# Fitting an antibody to an arginine-rich helix

Arginine poses a double problem for a binder: its charged tip needs water or a polar partner, while its stem and flat faces can pack against nonpolar groups. Our target, an HPF/RaiA family ribosome-associated protein from Gammaproteobacteria, presented a helical surface crowded with arginines.

The target sequence: MQIDIQTRELMLSETLRTHIERRLQFALSRFQARELRITVCLSSVGSTGAALHCHLHIRVEGRPDIFIEDTEADIHVAINRAVDRAGRTLERQRLHGHLNSQFQRG

The starting antibody Fv: VH: EVQLVESGGGLVQPGGSLRLSCATSGFTFSYYLMSWVRQAPGKGLVWIGEVGKDGSYINYTPSLKDQFTISRDNAKNTLYLQMNSLRAEDTAVYYCTRVFLDESVDDSLYFDYWGQGTLVTVSS VL: DIQMTQSPSSLSASVGDRVTITCRASQDIQSYLNWYQQKPGKAPKLLIYYANKLQSGVPSRFSGSGSGTDFTFTISSLQPEDIATYYCQQDDKYPFTFGQGTKLEIK

Folding the sequences together gives this model.
């Protein structure tokens, strides 16, 4: 699992970096972790920085890129929700099977 | 019309095994996730697990995974539950459910059709 | 595992009353919460999915709201046929879990 963390108008503390890396390992390592390439972009939005934005870009060999975004008042909530949705998207791909990634037809 | 019909329930002694079947019709079976849910008499609902569309991926309630095996046969439009080492606490109505994965609302999963259930009684 | 706690465990109300049932998750589940109705002797029936979306064919007197950890199910005007046990269920994380149920009776 390769993790690249980028920030805009936001300081990246070592504590926050460690939290992001740990959350990603916990939630996503079961999905071919060695092949995952993850870019995390964190930014402050709004005039006072009252809202905090997390953008995840997940690249997996042989699969479409995954883009997840979440904006919250608390950066940890934004990160946790975005990471959870990424895990959900990867699980959906497993449950659909490799031969059928489209909506079901009746 | 969507139909889910469970069978194979009955009385079994502790330590015994049963295999439940859920025959389906009225929809393209291989296009849907399927699940088992149980309900002990007078009690709430307990999710057992689910199986992916081609049968290759299965998620279980962890405490049940060593005892229960979910499988499906897409050629026969049938969902199965193999239950082993049964105990009195496994006495319940067992429901077959169709699982809808709704991509329009952030990949929500919900049980949109249920069978009538089949009763399993584990008693000496 | 995510614990789902419903309140109240049971209630009685008159026809025409507004009925409110709450469901609390032990951790943030965003909007991944569904509501089911189970009439006596019957299988559960889906009423609401994704916290506030009404399933096709379900009467508009049923509604849901909330996100995060606190969710509410409402019947705007109780009808005699609404006698049932109501369950919330989260689909955010495995294992999927149900609330303990709320038994609704008519006075």
């Amino acid at each position: 699992m390769q993790i690249d963390i980028q920030t805009r108008e936001l300081m990246l503390s070592e504590t926050l970096r460690t939290h992001i890396e740990r959350r990603l390992q916990f939630a996503l390592s079961r999905f071919q972790a060695r092949e995952l390439r993850i870019t995390v972009c964190l930014s402050s939005v709004g005039s006072t920085g009252a809202a905090l934005h997390c953008h995840l870009h997940i690249r997996v060999e042989g699969r479409p890129d995954i883009f997840i975004e979440d904006t919250e008042a608390d950066i940890h909530v934004a990160i946790n929700r975005a990471v959870d949705r990424a895990g959900r998207t990867l699980e959906r791909q497993r449950l659909h099977g490799h031969l059928n990634s489209q909506f079901q037809r009746g | 019309e969507v139909q889910l019909v469970e069978s194979g329930g009955g009385l079994v002694q502790p330590g015994g095994s049963l295999r439940l079947s859920c025959a389906t019709s009225g929809f393209t079976f291989s296009y849907y996730l399927m699940s088992w849910v149980r309900q002990a008499p007078g009690k709430g609902l307990v999710w057992i697990g689910e199986v992916g569309k081609d049968g290759s991926y299965i998620n279980y309630t962890p405490s049940l995974k060593d005892q229960f095996t979910i499988s499906r046969d897409n050629a026969k439009n049938t969902l199965y539950l193999q239950m082993n080492s049964l105990r009195a606490e496994d006495t319940a109505v067992y429901y077959c459910t169709r699982v809808f994965l709704d991509e329009s609302v952030d990949d929500s999963l919900y049980f949109d059709y249920w069978g009538q259930g089949t009763l399993v009684t584990v008693s000496s | 595992d995510i614990q789902m706690t419903q309140s109240p465990s049971s209630l009685s109300a008159s026809v025409g009353d507004r009925v409110t049932i709450t469901c609390r998750a032990s951790q943030d589940i965003q909007s991944y919460l569904n509501w089911y109705q189970q009439k006596p002797g019957k299988a559960p029936k889906l009423l609401i999915y994704y916290a506030n979306k009404l399933q096709s064919g379900v009467p508009s007197r049923f509604s849901g709201s909330g996100s995060g950890t606190d969710f509410t199910f409402t019947i705007s005007s109780l009808q005699p046929e609404d006698i049932a046990t109501y369950y919330c269920q989260q689909d955010d994380k495995y294992p999927f879990t149900f609330g303990q149920g709320t038994k609704l009776e008519i006075k």

Nothing was measured at the bench; both the structures and the changes in binding were computed. Numbering runs sequentially along each chain. Antibody residues are marked heavy or light, and unmarked residues belong to the target.

At the outset, the light chain faced Arg81 through Glu91, and the heavy loops reached from Arg88 to His96 and on to Gln104. A script made each variant from the parent, the best design up to that point.

## The heavy loops around Glu91 and His96

With heavy Tyr32→Leu/Asn59→Arg/Leu109→Val, predicted binding was much weaker. In CDR-H2, heavy Arg59 turned a hydrogen bond to Glu91 into a salt bridge, but sat near Arg30 and Arg94, where repulsion may have offset the gain. Heavy Val109 packed against Arg92, while heavy Leu32 gave up Gln104, and hydrogen bonds to His96 disappeared.

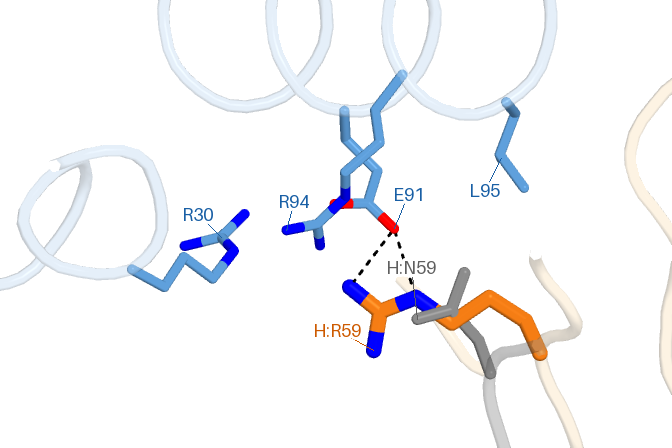
Heavy Asn59→Arg beside Arg30, Glu91 and Arg94, with the old side chain gray, the new one orange and target residues blue. Dashes in these pictures mark polar contacts in a single prediction; only those that persist from model to model count as bonds in the text.

Heavy Leu101→Phe with light Asp91→Asn/Tyr94→Arg was far inferior by the score, and yielded no reliable pose. In the parent, heavy Leu101 lay against Arg92 and His96, light Asp91 paired with Arg88, and light Tyr94 rested on Glu91. Removing an acid and adding a base plausibly suited this positive surface poorly.

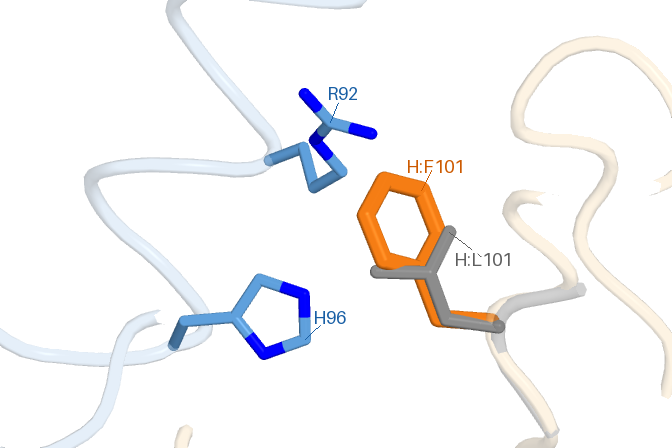
Heavy Leu101→Phe near Arg92 and His96, overlaid on the parent's pose.

Heavy Tyr32→Thr/Leu101→Met with light Tyr32→Asp was predicted to weaken binding greatly. The complex was too uncertain to interpret, but the edits removed rings that had packed against Gln104 and, on the light side, Arg88.

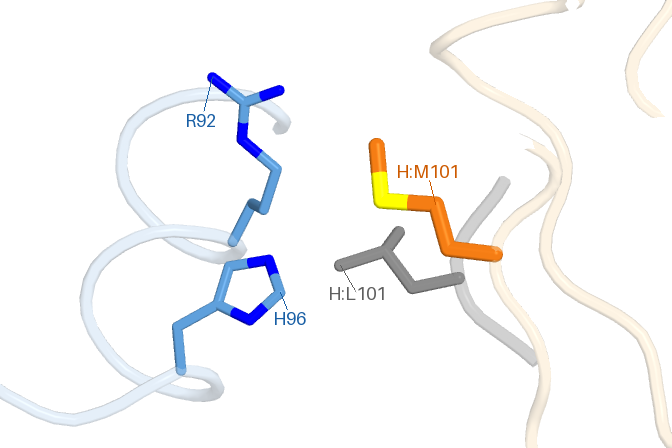
Heavy Leu101→Met near Arg92 and His96, placed on the parent's pose.

Heavy Tyr31→Gly/Lys53→Leu/Leu109→Met improved predicted binding and became the parent. Heavy Leu53 lost lysine's hydrogen bond to His96 but still packed there, and kept the backbone-to-backbone hydrogen bond with Leu95. Shedding a positive charge may have helped, though no edit was isolated. Heavy Gly31 only grazed Gln104, as heavy Met109 did Arg88 and Leu95. Elsewhere, heavy Asp106 and light Gln30 gained contacts with Arg85.

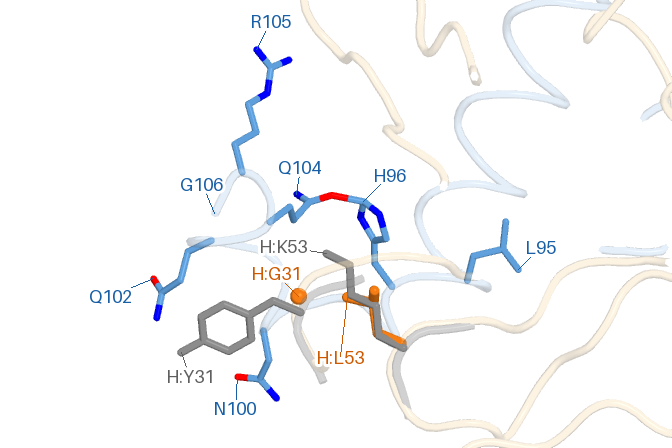
Heavy Lys53→Leu and Tyr31→Gly with Leu95, His96 and Gln104.

Predicted binding was sharply reduced by heavy Leu101→Tyr with light Tyr32→Leu/Tyr94→Phe. Heavy Tyr101 added His96 to its Arg92 contact, light Leu32 stayed on Arg88, and light Phe94 reached Leu95 as well as Glu91. However, heavy Glu103 and Asp107 lost contacts with Arg92, including the latter's salt bridge, which may have outweighed the extra packing.

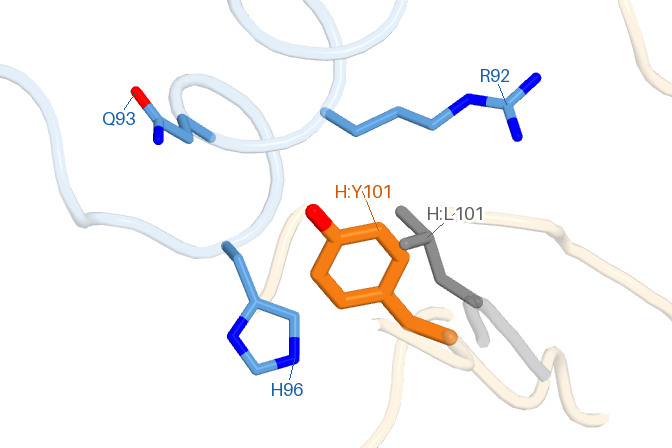
Heavy Leu101→Tyr beside Arg92, Gln93 and His96.

## The rim and the Arg88 contacts

Heavy Gly31→Ala/Ser108→Leu with light Asp28→Met was markedly inferior by the score, leaving no dependable pose. Both heavy positions had been marginal to the interface. Light Asp28, in CDR-L1, had formed a salt bridge with Arg81 that methionine could not replace, making it a reasonable suspect.

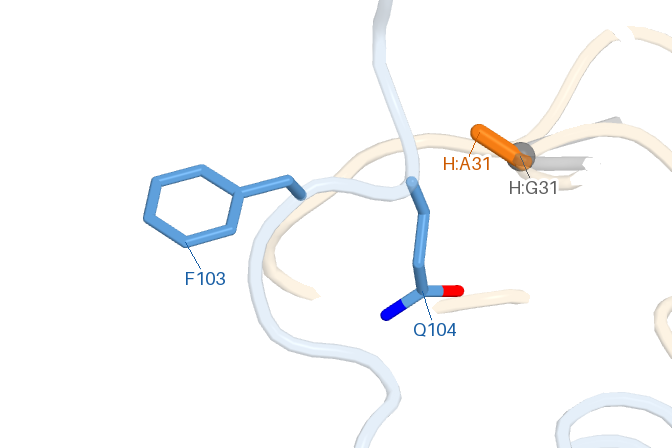
Heavy Gly31→Ala near Phe103 and Gln104, superimposed on the parent's pose.

For heavy Tyr32→Asn/Leu53→Ser/Leu101→Ala, predicted binding was far weaker, and the antibody could not be placed with confidence. In the parent, heavy Tyr32 touched Arg105 and Gly106, and the leucines covered His96 and Arg92. Shrinking them all probably removed too much packing surface.

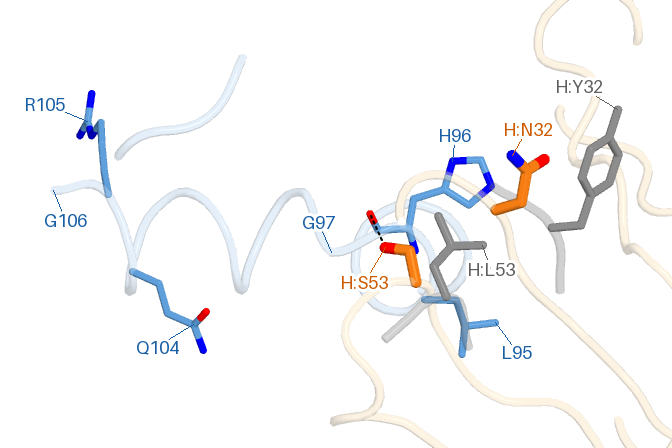
Heavy Leu53→Ser and Tyr32→Asn with Leu95, His96, Arg105 and Gly106.

Heavy Leu53→Phe with light Tyr32→Trp/Asp91→His left predicted binding essentially unchanged, so the parent stayed. Heavy Phe53 kept the backbone bond and covered both Leu95 and His96, while light Trp32 spanned Arg85 and Arg88. Light His91 exchanged the Arg88 salt bridge for a hydrogen bond. Broader packing may have balanced the lost charge pair.

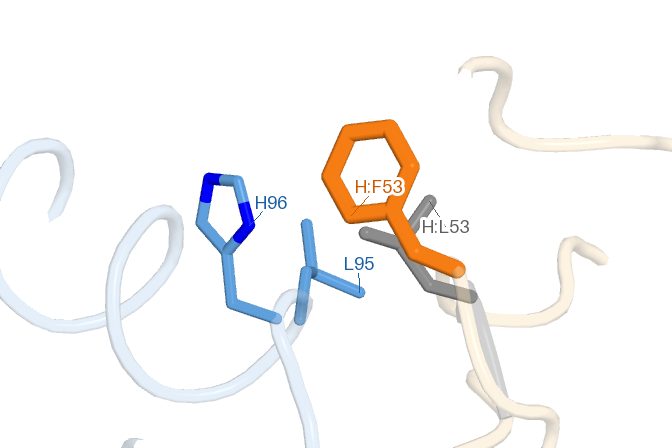
Heavy Leu53→Phe against Leu95 and His96.

Heavy Leu33→Phe/Glu50→Ala/Ser104→Asp was predicted to weaken binding severely, with no trustworthy pose. Heavy Leu33 had packed on Leu95, heavy Glu50 had brushed it, and heavy Ser104 had no lasting contact. A ring may have crowded the space around Leu95.

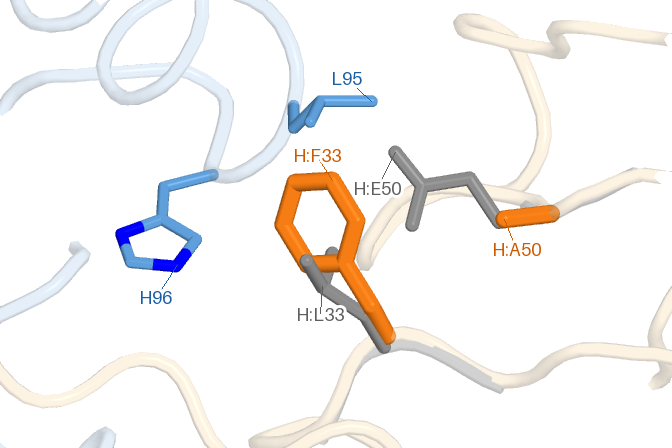
Heavy Leu33→Phe and Glu50→Ala near Leu95 and His96, mapped onto the parent's pose.

Heavy Tyr32→Ser/Asp107→Gln with light Asp91→Glu was about level with the parent by the score and was not kept. Heavy Ser32 let go of Arg105 and Gly106. Heavy Gln107 kept its backbone bond to Arg88, but salt bridges from heavy positions 103 and 107 to Arg92 vanished. The longer light Glu91 paired with both Arg88 and Arg92, perhaps compensating.

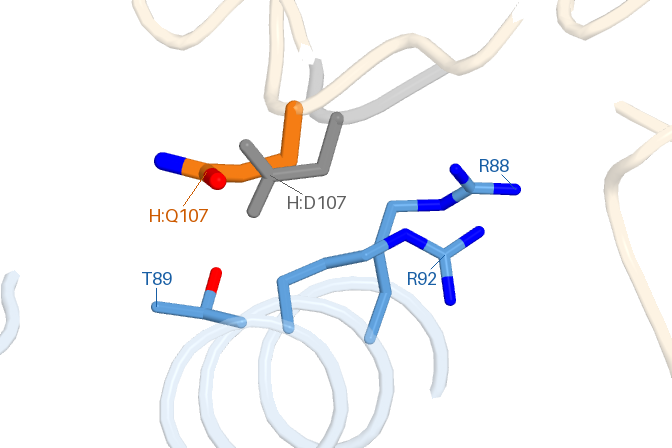
Heavy Asp107→Gln beside Arg88, Thr89 and Arg92.

Predicted binding was greatly reduced by heavy Asp102→Ile/Ser104→Trp with light Lys93→Pro, and no credible pose emerged. Neither heavy position had held a steady contact. Light Lys93, though near Arg23, had formed a salt bridge with Asp84. Proline removed that charge and might have distorted CDR-L3 next to the residues holding Arg88.

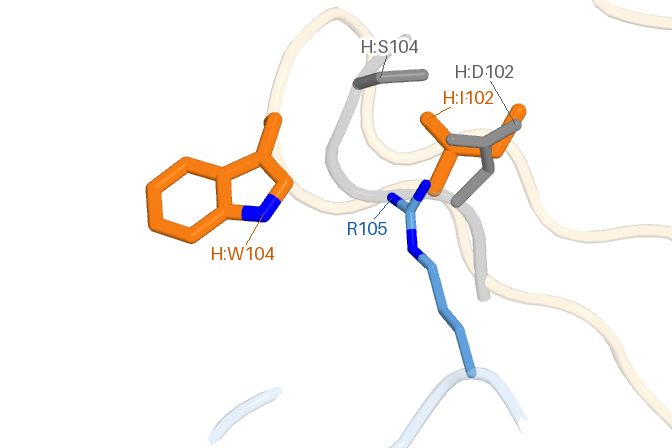
Heavy Ser104→Trp and Asp102→Ile with Arg105, overlaid on the parent's pose.

## The helix end and CDR-H3

Heavy Leu53→Phe/Tyr57→Gly with light Tyr32→Leu was far inferior by the score. The pose shifted, heavy Gly57 hardly reached Arg94, where tyrosine had packed, and heavy Phe53 lacked the backbone bond to Leu95. Since phenylalanine had kept that bond earlier, the lost tyrosines were likelier causes, although light Leu32 still met Arg88.

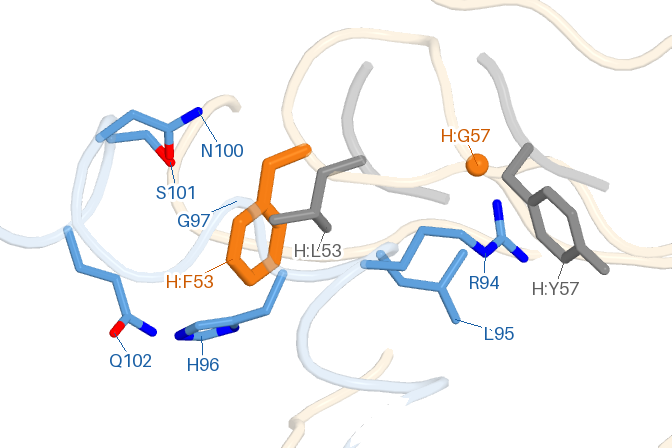
Heavy Leu53→Phe and Tyr57→Gly around Arg94, Leu95 and His96.

With heavy Tyr32→Glu/Glu50→Asp and light Asp28→Asn, predicted binding was much weaker. The antibody shifted, and none of the new residues held a stable contact. Light Asn28 lost the Arg81 salt bridge, and light Gln30 released Arg81 too, suggesting again that the acid anchored this edge.

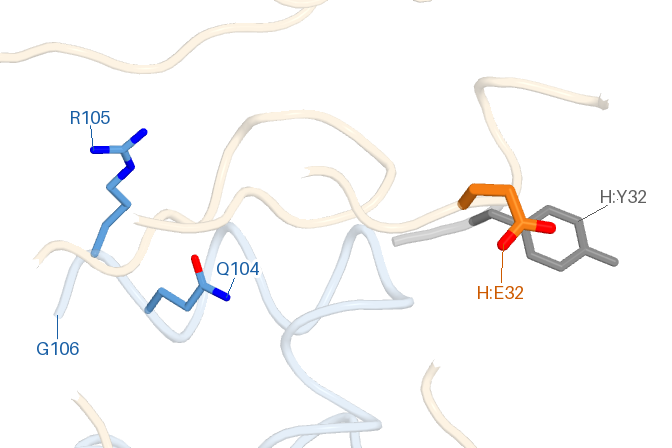
Heavy Tyr32→Glu near Gln104, Arg105 and Gly106.

Heavy Phe100→Glu/Asp102→Ser/Asp107→Tyr reduced predicted binding. Heavy positions 100 and 102 stayed out of steady contact. Heavy Tyr107 left Arg88 for Thr89, Arg92 and Gln93, and the shifted pose lost hydrogen bonds to Leu95 and Glu91. The ring may have been too bulky for the original alignment.

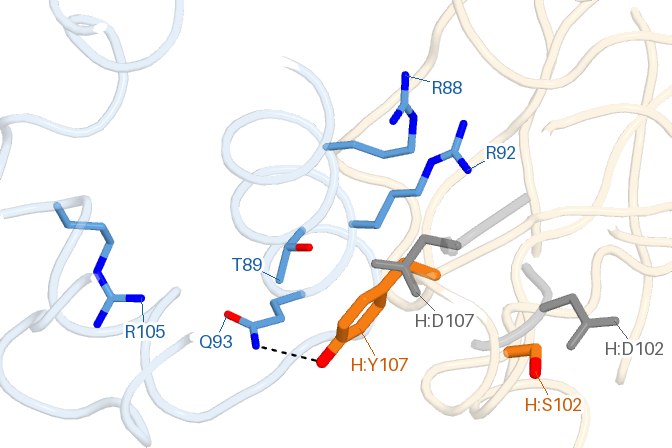
Heavy Asp107→Tyr and Asp102→Ser with Arg88, Thr89, Arg92 and Gln93.

Heavy Tyr32→Leu/Leu101→Phe/Asp107→Asn was predicted to strengthen binding and became the parent. Where leucine had touched only Arg92, heavy Phe101 packed against Arg88, Glu91, Arg92, Leu95 and His96, and its backbone hydrogen-bonded to Arg92. Heavy Asn107 lost the Arg92 salt bridge but held Arg88 and bonded to Thr89. Heavy Leu32 made no steady contact. The ring's broad fit seemed the likeliest benefit, yet it had appeared in an earlier, poorly scoring variant, so its companions evidently mattered.

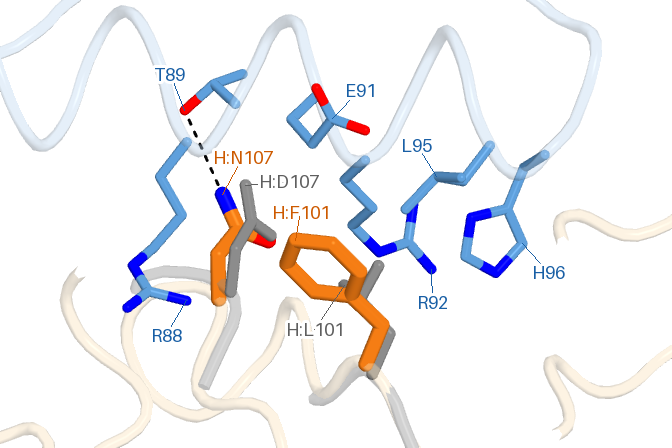
Heavy Leu101→Phe and Asp107→Asn among Arg88, Thr89, Glu91, Arg92, Leu95 and His96.

Heavy Leu53→Trp/Phe101→Tyr with light Asp91→Trp was predicted to weaken binding drastically. The antibody adopted a different pose. Heavy Trp53 spread from Arg94 to Gly97, but heavy Tyr101 retained only Arg92 and His96, and light Trp91 lost Arg88 altogether. Added bulk may have displaced the loops from the helix.

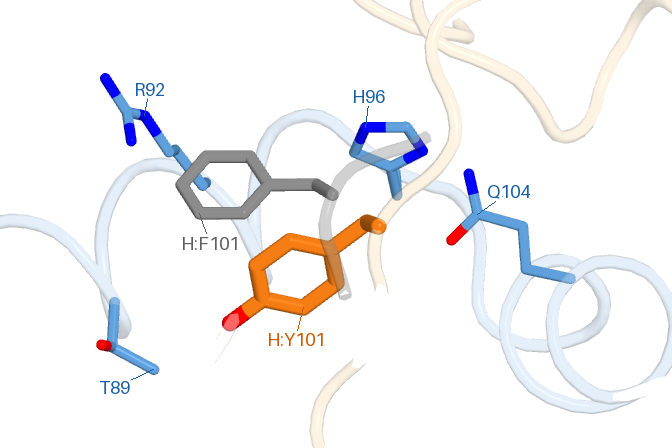
Heavy Phe101→Tyr near Thr89, Arg92 and His96, with the parent laid onto the new pose.

## The whole interface

The best design carried heavy Tyr31→Gly/Tyr32→Leu/Lys53→Leu/Leu101→Phe/Asp107→Asn/Leu109→Met and the original light chain. It was far superior to the start by the score, with a confidently modelled interface.

Its sequence: VH: EVQLVESGGGLVQPGGSLRLSCATSGFTFSGLLMSWVRQAPGKGLVWIGEVGLDGSYINYTPSLKDQFTISRDNAKNTLYLQMNSLRAEDTAVYYCTRVFFDESVDNSMYFDYWGQGTLVTVSS VL: DIQMTQSPSSLSASVGDRVTITCRASQDIQSYLNWYQQKPGKAPKLLIYYANKLQSGVPSRFSGSGSGTDFTFTISSLQPEDIATYYCQQDDKYPFTFGQGTKLEIK

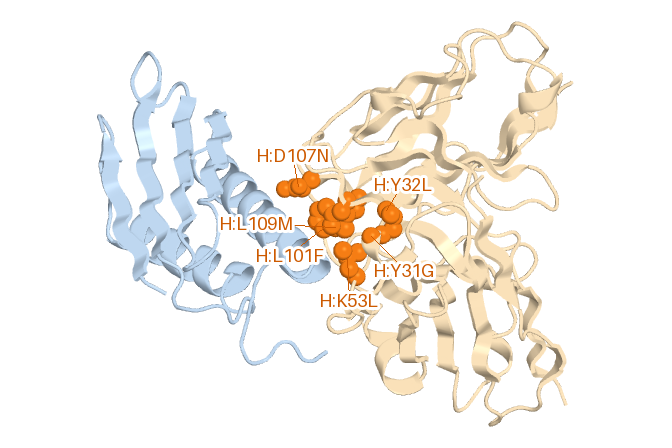
The final complex, with the target pale blue, the antibody pale orange and changed side chains as orange spheres.

The predictions favored a nonpolar core around Leu95 and His96: phenylalanine at heavy 101, leucine at heavy 33, and leucine or perhaps phenylalanine at heavy 53, with its backbone bonded to Leu95. Around it, they favored aromatics at heavy 57 and light 32 against arginines, and a modest polar residue at heavy 107. Charges paired best with specific partners: light Asp28 with Arg81, heavy Asp106 with Arg85, heavy Glu103 with Arg92, light Lys93 with Asp84, and an acid or other hydrogen-bonding residue at light 91 with Arg88.

Because the edits came in groups, the cautions remain inferences. The predictions argued against adding arginines, neutralizing light Asp28, stripping away packing side chains, and placing tyrosine at heavy 101 or 107 or tryptophan at light 91.